# A Nanobody Against a Nuclear Transport Factor 2 Family Protein

The surface covered by this nanobody was mostly helical, with neighboring loops and strand residues, and it mixed hydrophobic side chains with acidic ones. It belonged to a nuclear transport factor 2 family protein from an Acidobacteriota bacterium. None of the binders was made or assayed; all structures and outcomes were computed.

Target sequence: MNEQKNTETARRAYDLFKAGDIESLMGLYTDDASWESPKTENVAHSGKRKGKQQMLEFMSLVGEHSENIHFEPRETIAQGNKVVVLGDYRWRIPATGKEYESDFVHVCTFNDDGKITSFKEYLDTAAARDAYTASAQAA

Starting nanobody: EVQLVESGGGQVETGGSLRLSCQASGSTFSKYSMAWFRQRPGKEREFVATITSRSLLTTYGSSVKGRFTISRDNAKSTVYLQMNSLKPEDTAVYYCYAYRLMNPSWGQGTQVTVSS

Predicted starting complex, target first:
């Protein structure tokens, strides 16, 4: 069934992302797929992106500005052409020396060929913004 | 785990060119997307260029786009950075980088110095 196959694809996407196999990861998406996280002050990779070139830019900005401490996709819920992944992660932001943790929700929408046409992230944007914002009283 | 060693740094005049190389060893190189980062004096590390493993899709930092070209040779486990039209602001330690979410691999760095 499409739901089971789509769930396997979504889980594989996380394995590829963790491994840094960006080529295979992008191959799970359509060429014009949307990729979105909430636009957040000081978070350069946030906002809407479309197409594989802009997805690669997203990956490059994440590598530039953050270090992953923990990343765990825990639960999947599939219905129709959507797979929703619930998990949590923790990141360190070298430029500020701060860390943040957040639960996340990822909504992946699939076409009939089993490719991802859209990815949308939901997270604690206040935690992310605070971590990416330098402390005024650092000294 | 992949180990990365950069080479090709040195001193060059403004407007000149250099080609950096990054030799990989250890794990299977051809699976990794690769990047170059740099750290200018007194600045945080900044992104320079990324290249994917098979389709060779690339992206560049805005300050180097049009002047720098990343490429790779999977048979030689090597990543290159061709740097043209160099400016004093390109003076930095350049690091090779292999994407992996946890514990990504970094090279030791190679110094590039651009004189006026």
């Amino acid at each position: 069934m499409n739901e089971q196959k789509n769930t396997e694809t979504a889980r594989r996407a996380y394995d590829l992302f963790k491994a840094g196999d960006i080529e295979s990861l992008m191959g799970l998406y359509t060429d014009d797929a949307s990729w979105e996280s909430p636009k957040t002050e000081n978070v350069a990779h946030s906002g809407k992106r479309k197409g594989k070139q802009q997805m690669l830019e997203f990956m490059s900005l994440v590598g530039e500005h953050s270090e992953n401490i923990h990343f765990e996709p825990r639960e999947t819920i599939a219905q129709g052409n959507k797979v929703v992944v619930l998990g949590d992660y923790r990141w360190r932001i070298p430029a500020t020396g701060k860390e943040y943790e957040s639960d996340f929700v990822h909504v992946c929408t699939f076409n009939d060929d089993g490719k991802i046409t859209s990815f949308k992230e939901y997270l604690d944007t206040a935690a992310a913004r605070d971590a990416y914002t330098a402390s005024a009283q650092a000294a | 785990e992949v180990q990365l060693v950069e080479s090709g740094g040195g001193q060059v005049e403004t407007g000149g060119s250099l080609r950096l190389s990054c030799q990989a060893s250890g794990s299977t190189f051809s699976k990794y997307s690769m990047a170059w980062f740099r750290q200018r004096p007194g600045k945080e590390r900044e992104f320079v260029a990324t290249i994917t493993s098979r389709s060779l899709l690339t992206t560049y930092g805005s300050s180097v786009k049009g002047r720098f070209t990343i490429s790779r040779d999977n048979a030689k486990s090597t990543v290159y950075l061709q740097m043209n039209s160099l400016k004093p602001e390109d003076t930095a330690v350049y690091y090779c980088y292999a994407y992996r979410l946890m514990n990504p691999s970094w090279g030791q760095g190679t110094q590039v110095t651009v004189s006026s």

Numbering ran sequentially along each chain, without an antibody scheme. Each design was built on and compared with the incumbent, the best binder so far.

## CDR1, CDR2 and the helical face

The first design was S33F + S55E. The binder's Ser33, in CDR1, lay against target Ile22, while Ser55, in CDR2, hydrogen-bonded to target Glu23. So edited, the binder was predicted to bind far less strongly. No reliable pose emerged. Phenylalanine may have been too bulky, and glutamate may have been repelled by Glu23.

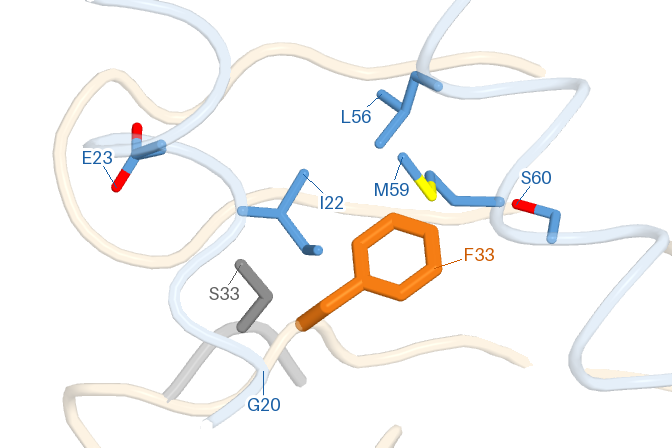
S33F near target Ile22, Glu23 and Leu56, with the old side chain gray, the new one orange and target residues blue. The close-ups each come from a single predicted structure, whose polar contacts are dashed; a bond that most other predictions lack is treated as absent in the text.

In S53N + Y97F, the binder's Ser53 (CDR2) had grazed target Asp21 and Glu23, and Tyr97 (CDR3) had grazed Gly63. The variant gave a large loss of predicted affinity. Asn53 stayed marginal and Phe97 settled against Gly63, but the binder shifted, giving up contacts with target Ile22 and Ala95 while gaining others. The local contacts did not explain the shift.

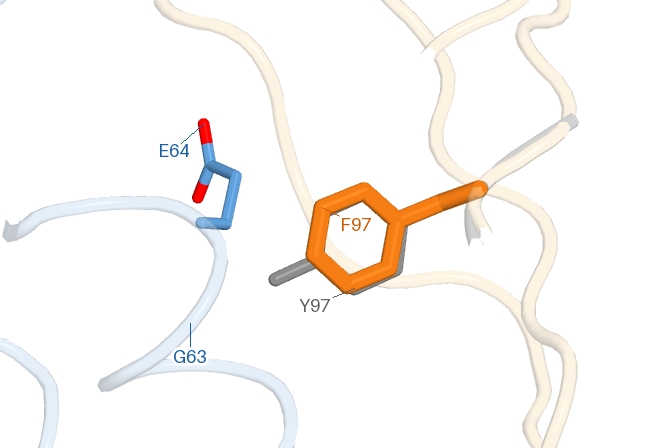
Y97F beside target Gly63 and Glu64, with the old binder laid onto the new pose.

S53K + T58S changed the same serine along with CDR2 Thr58, whose backbone hydrogen-bonded to target Gln53. The model said the pair greatly weakened the interface. It could not place the binder with confidence. Lysine might have seemed suited to the nearby acids, and serine could have kept a backbone bond, so the cause remained unclear.

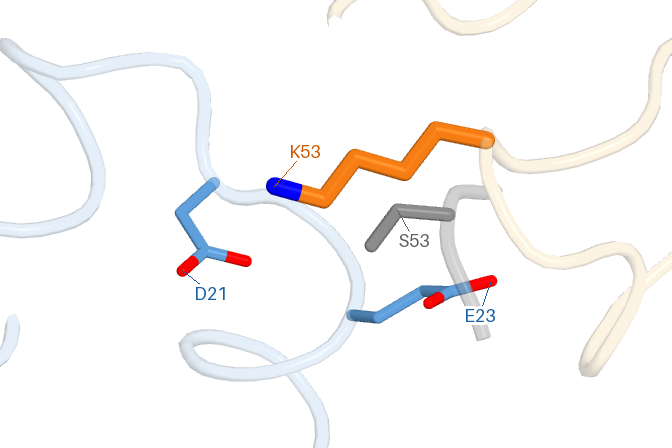
S53K near target Asp21 and Glu23.

T50N + T59R replaced CDR2 threonines that both rested on target Leu56. Thr50 also hydrogen-bonded to target Ser60, and Thr59 touched Glu57. With these substitutions, the binder likely ranked far below the incumbent. Its pose was uncertain. Threonine offers a methyl group and a hydroxyl in little space, which may have suited this partly nonpolar helix face.

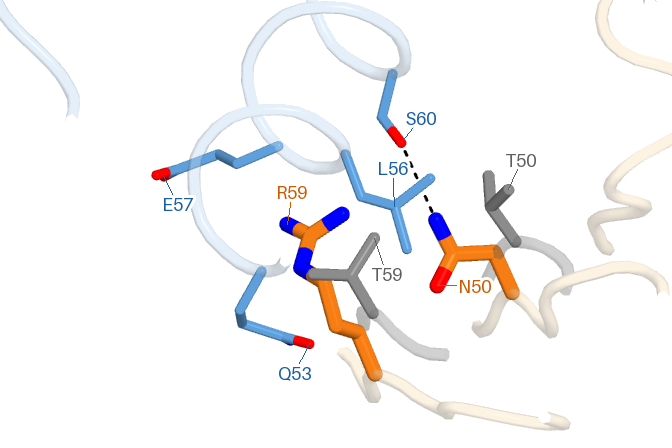
T50N + T59R against target Gln53, Leu56, Glu57 and Ser60.

## The CDR2 and CDR3 loops

In L57I + R100L, the binder's Leu57 had nestled among target Met26, Lys52, Gln53 and Leu56, while Arg100 in CDR3 had only brushed Lys18, Ala19 and Gly20. The variant behaved in the model as a severely compromised binder. No dependable complex was found. Isoleucine branches nearer the backbone and may have fitted poorly, although losing the arginine could also have mattered.

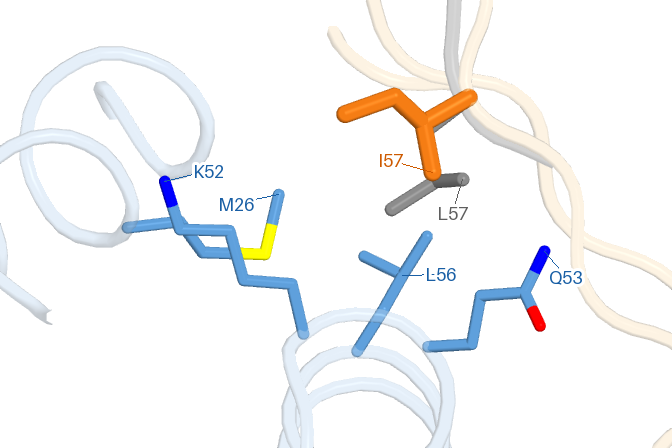
L57I among target Met26, Lys52, Gln53 and Leu56.

T52R + R100S changed that arginine together with CDR2 Thr52, which hydrogen-bonded to target Glu23 and touched Leu56. Edited this way, the binder was expected to bind much more weakly. Its placement was unresolved. A long arginine at 52 plausibly lacked room, however favorable its charge, but its effect could not be separated from that of Ser100.

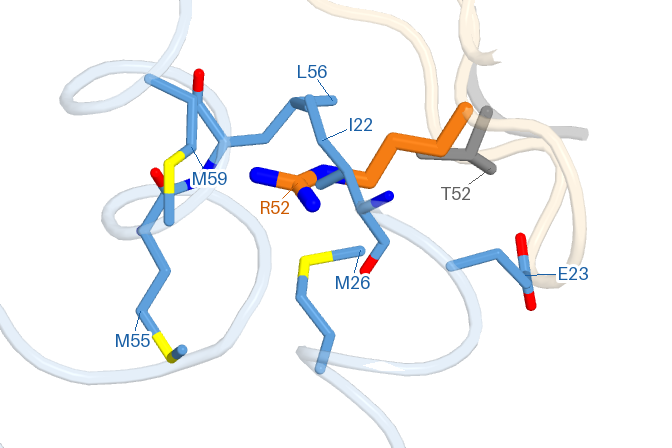
T52R near target Ile22, Glu23 and Leu56, with the variant laid onto the earlier design's pose.

## Around target Ile22

S33N + Y99F altered binder residues that both touched target Ile22. Tyr99, in CDR3, also contacted and hydrogen-bonded to target Ser60. The variant brought a gain in predicted affinity and became the incumbent. Asn33 kept Ile22 and added a hydrogen bond to the backbone of target Gly20, while Phe99 retained its packing without the hydroxyl.

Elsewhere, binder Arg54 formed a salt bridge with target Glu23, and some framework contacts were lost. The new backbone bond and a less polar ring beside Ile22 could each have helped.

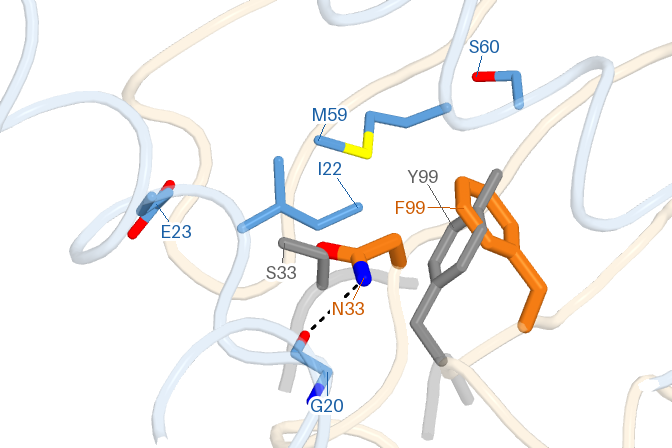
S33N + Y99F near target Gly20, Ile22 and Ser60.

R54Q + F99L came next. In CDR2, Arg54 had formed salt bridges with target Asp21 and Glu23 and a hydrogen bond with Ser24; Phe99 had lain on Ile22 and Ser60. According to the model, the interface was greatly weakened. No trustworthy pose remained. Glutamine removed the positive charge and leucine the broad aromatic face, so either could have been responsible.

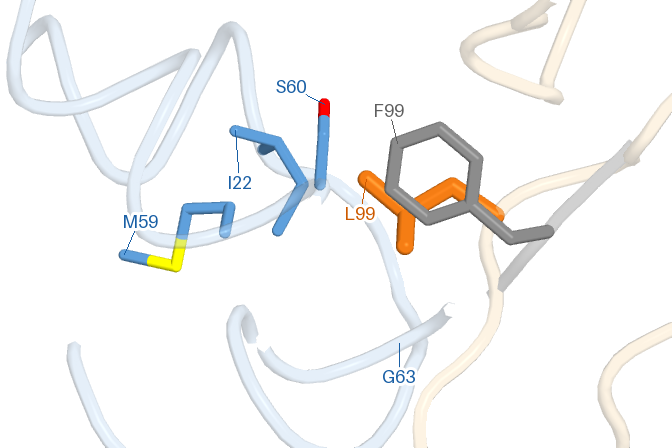
F99L near target Ile22, Met59 and Ser60.

## CDR3 and the edge of the site

In N103D + P104H, the binder's Asn103 had made no persistent target contact, and Pro104 had only skimmed target Gly63. With this pair, the binder likely ranked above the incumbent, and both substitutions were carried forward. Asp103 still had no steady partner, whereas His104 hydrogen-bonded to target Glu67 and the backbone of Gly63. Binder Leu57 also regained contact with target Lys52 and Leu56. Histidine, which can donate hydrogen bonds as proline cannot, was the likelier contributor, though it was never tried alone.

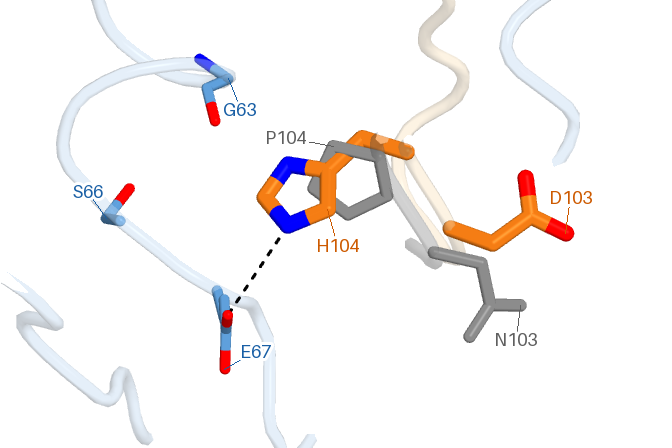
N103D + P104H near target Gly63, Ser66 and Glu67.

Y97I + L101S stayed within CDR3. By then Tyr97 hydrogen-bonded to the backbone of target Gly63 and Glu64, and Leu101 lay against Phe17, Lys18, Asn68 and Trp91. The variant was modelled as a badly compromised binder. Ile97 touched Glu64, while Ser101 kept only Phe17, adding a bond to its backbone. Binder Asn33 also lost its hold on target Gly20 and Ile22. A small polar residue was probably a poor cover for the aromatic patch.

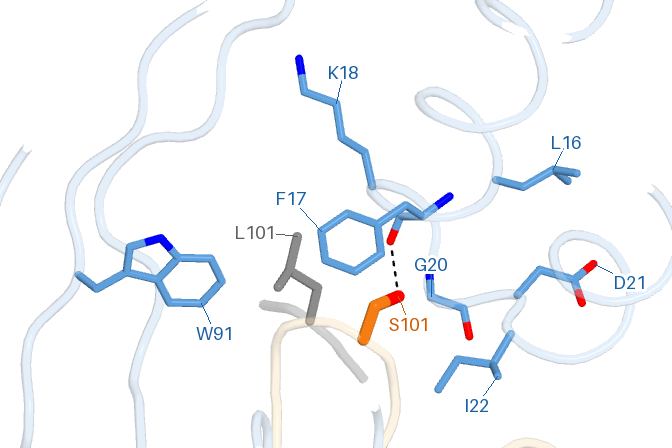
L101S near target Phe17, Lys18 and Trp91.

## CDR2 and the acidic patch

T52Q + R54K returned to CDR2. Thr52 had touched target Ile22 and Leu56 and hydrogen-bonded to Glu23, while Arg54 had engaged Asp21, Glu23 and Ser24. With these changes, binding was predicted to be far weaker. The model settled on no convincing arrangement. Glutamine, like arginine earlier, may have been too long at 52, and lysine kept the charge at 54 without arginine's broad hydrogen-bonding group.

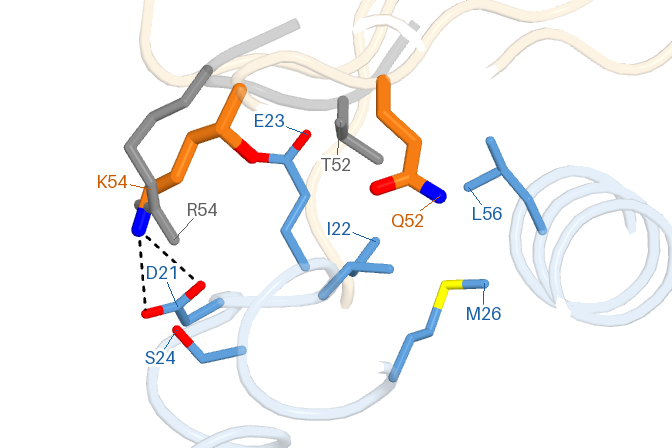
T52Q + R54K near target Asp21, Glu23, Ser24 and Leu56.

In S55G + Y97M, the binder's Ser55 had bonded to target Glu23 through its backbone alone, and Tyr97 had contacted Gly63 and bonded to the backbone there and at Glu64. Predicted affinity rose, making this the incumbent. Gly55 preserved the backbone bond, Met97 lay along Gly63 and Glu64, and framework Arg45 reached target Glu64.

Glycine may have eased the CDR2 turn, and flexible methionine may have fitted where phenylalanine and isoleucine had not. Tyrosine's hydrogen bonds were apparently dispensable.

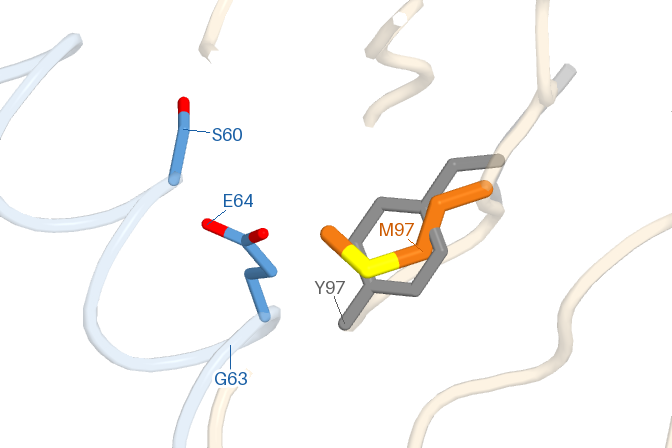
Y97M beside target Ser60, Gly63 and Glu64.

S53I + L57K replaced the binder's Ser53, at the fringe of target Glu23, and Leu57, which rested on Met26, Lys52 and Leu56. The model indicated a much weaker interface. Ile53 made only glancing contacts, and Lys57 kept Met26 alone. The lost packing, with a positive charge brought near target Lys52, offered a likely explanation.

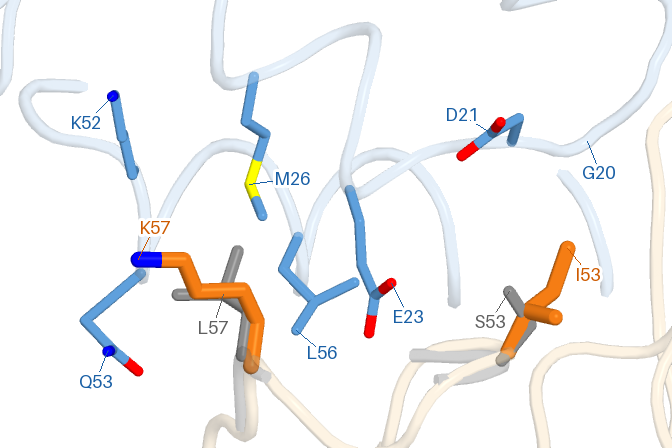
S53I + L57K near target Asp21, Glu23, Met26, Lys52 and Leu56.

## The loops against the target's helices

In F99W + M102D, CDR3 Phe99 had covered target Ile22 and Ser60, and Met102 had touched Asn68. With this pair, the binder likely fell far below the incumbent. Trp99 kept the old contacts and reached target Met59, while Asp102 nearly lost Asn68. The larger ring may have crowded its site, or the short, charged aspartate may have been a poor replacement for methionine. Added contact did not guarantee a better prediction.

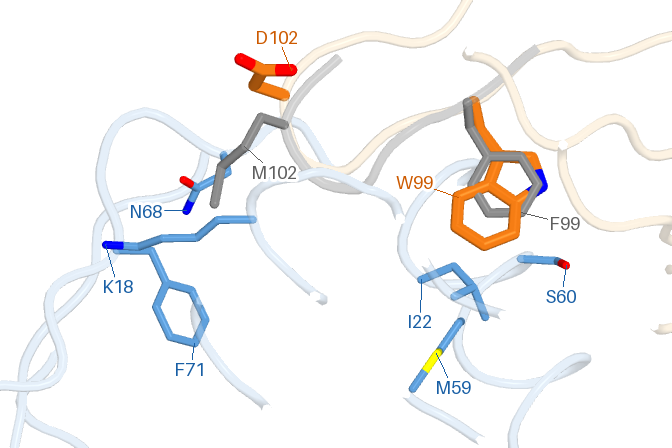
F99W + M102D near target Ile22, Met59, Ser60 and Asn68.

S53E + T59R changed the marginal Ser53 and the binder's Thr59, which hydrogen-bonded to the backbone of target Gln53 and touched Gln53, Leu56 and Glu57. The variant behaved as a compromised binder in the prediction. Arg59 gained a salt bridge to Glu57 but lost Leu56 and the backbone bond. Glu53 sat close to the like charges of target Asp21 and Glu23, and binder Thr50 and Arg54 each lost a hydrogen bond. Repulsion and these losses seemed to outweigh the new ion pair.

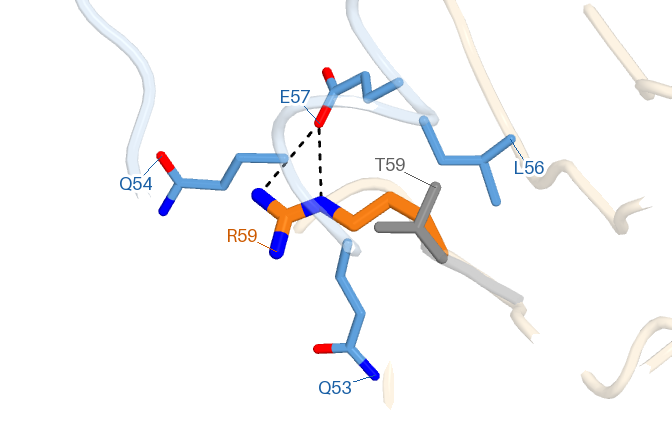
T59R against target Gln53, Leu56 and Glu57.

L56V + L57P altered adjacent CDR2 leucines. The binder's Leu56 had touched target Glu23 and bonded to it through its backbone, while Leu57 had contacted target Met26, Lys52 and Leu56. So edited, the binder was expected to bind far less strongly. Val56 hardly reached Glu23, Pro57 retained only Met26, and binder Thr52 and Arg54 lost hydrogen bonds to Glu23. Both new residues restrict the backbone, which may have distorted the loop.

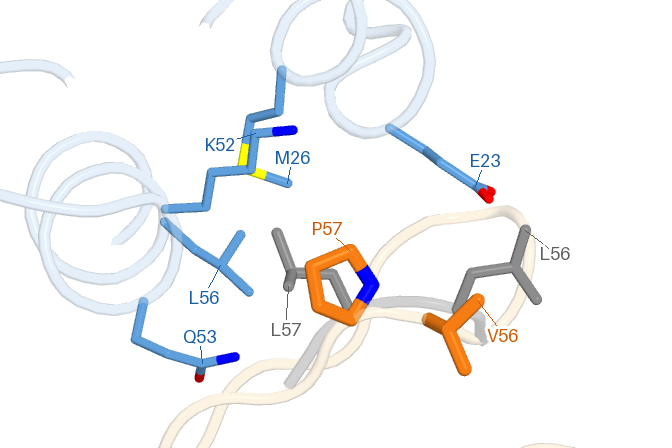
L56V + L57P near target Glu23, Met26, Lys52 and Leu56.

## What the target favored

The best design carried S33N + S55G + Y97M + Y99F + N103D + P104H. It ranked far above the starting nanobody in predicted binding, with a confidently modelled interface.

Its sequence: EVQLVESGGGQVETGGSLRLSCQASGSTFSKYNMAWFRQRPGKEREFVATITSRGLLTTYGSSVKGRFTISRDNAKSTVYLQMNSLKPEDTAVYYCMAFRLMDHSWGQGTQVTVSS

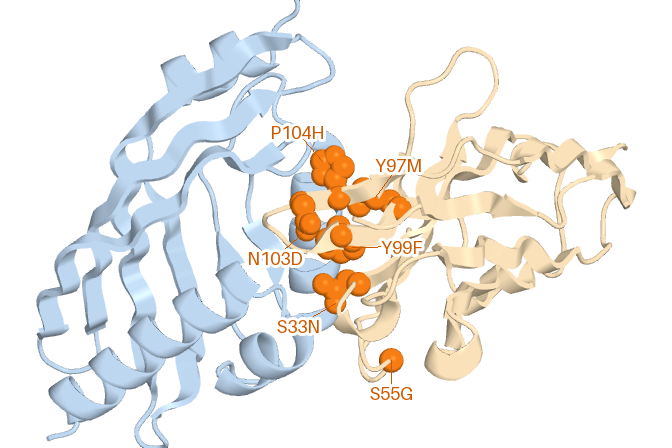
The whole final complex, with the target pale blue, the binder pale orange and side chains that differ from the start as orange spheres.

Since substitutions always came in pairs, preferences at single positions remained inferences. The predictions favored a CDR2 that surrounded target Glu23 with hydrogen bonds: compact Thr52, positively charged Arg54, and the backbones of Gly55 and Leu56. Binder Thr50 and Thr59 supplied small, partly polar side chains against the helix bearing target Leu56 and Ser60.

Nonpolar contacts favored particular shapes: binder Leu57 against target Met26 and Leu56, Phe99 against Ile22, and Leu101 against Phe17 and Trp91. At the margins, the predictions favored Asn33 reaching the backbone of target Gly20, flexible Met97 along Gly63 and Glu64, Met102 on Asn68, and His104 bonding to the backbone of Gly63.

They argued against acidic side chains facing target Asp21 and Glu23, bulk at binder positions 33 and 52, polar replacements for the leucines at 57 and 101, and stiffening of CDR2. Every design that replaced binder Ser53 or Arg100 also fared worse, so even lightly touching positions could not be assumed free to change.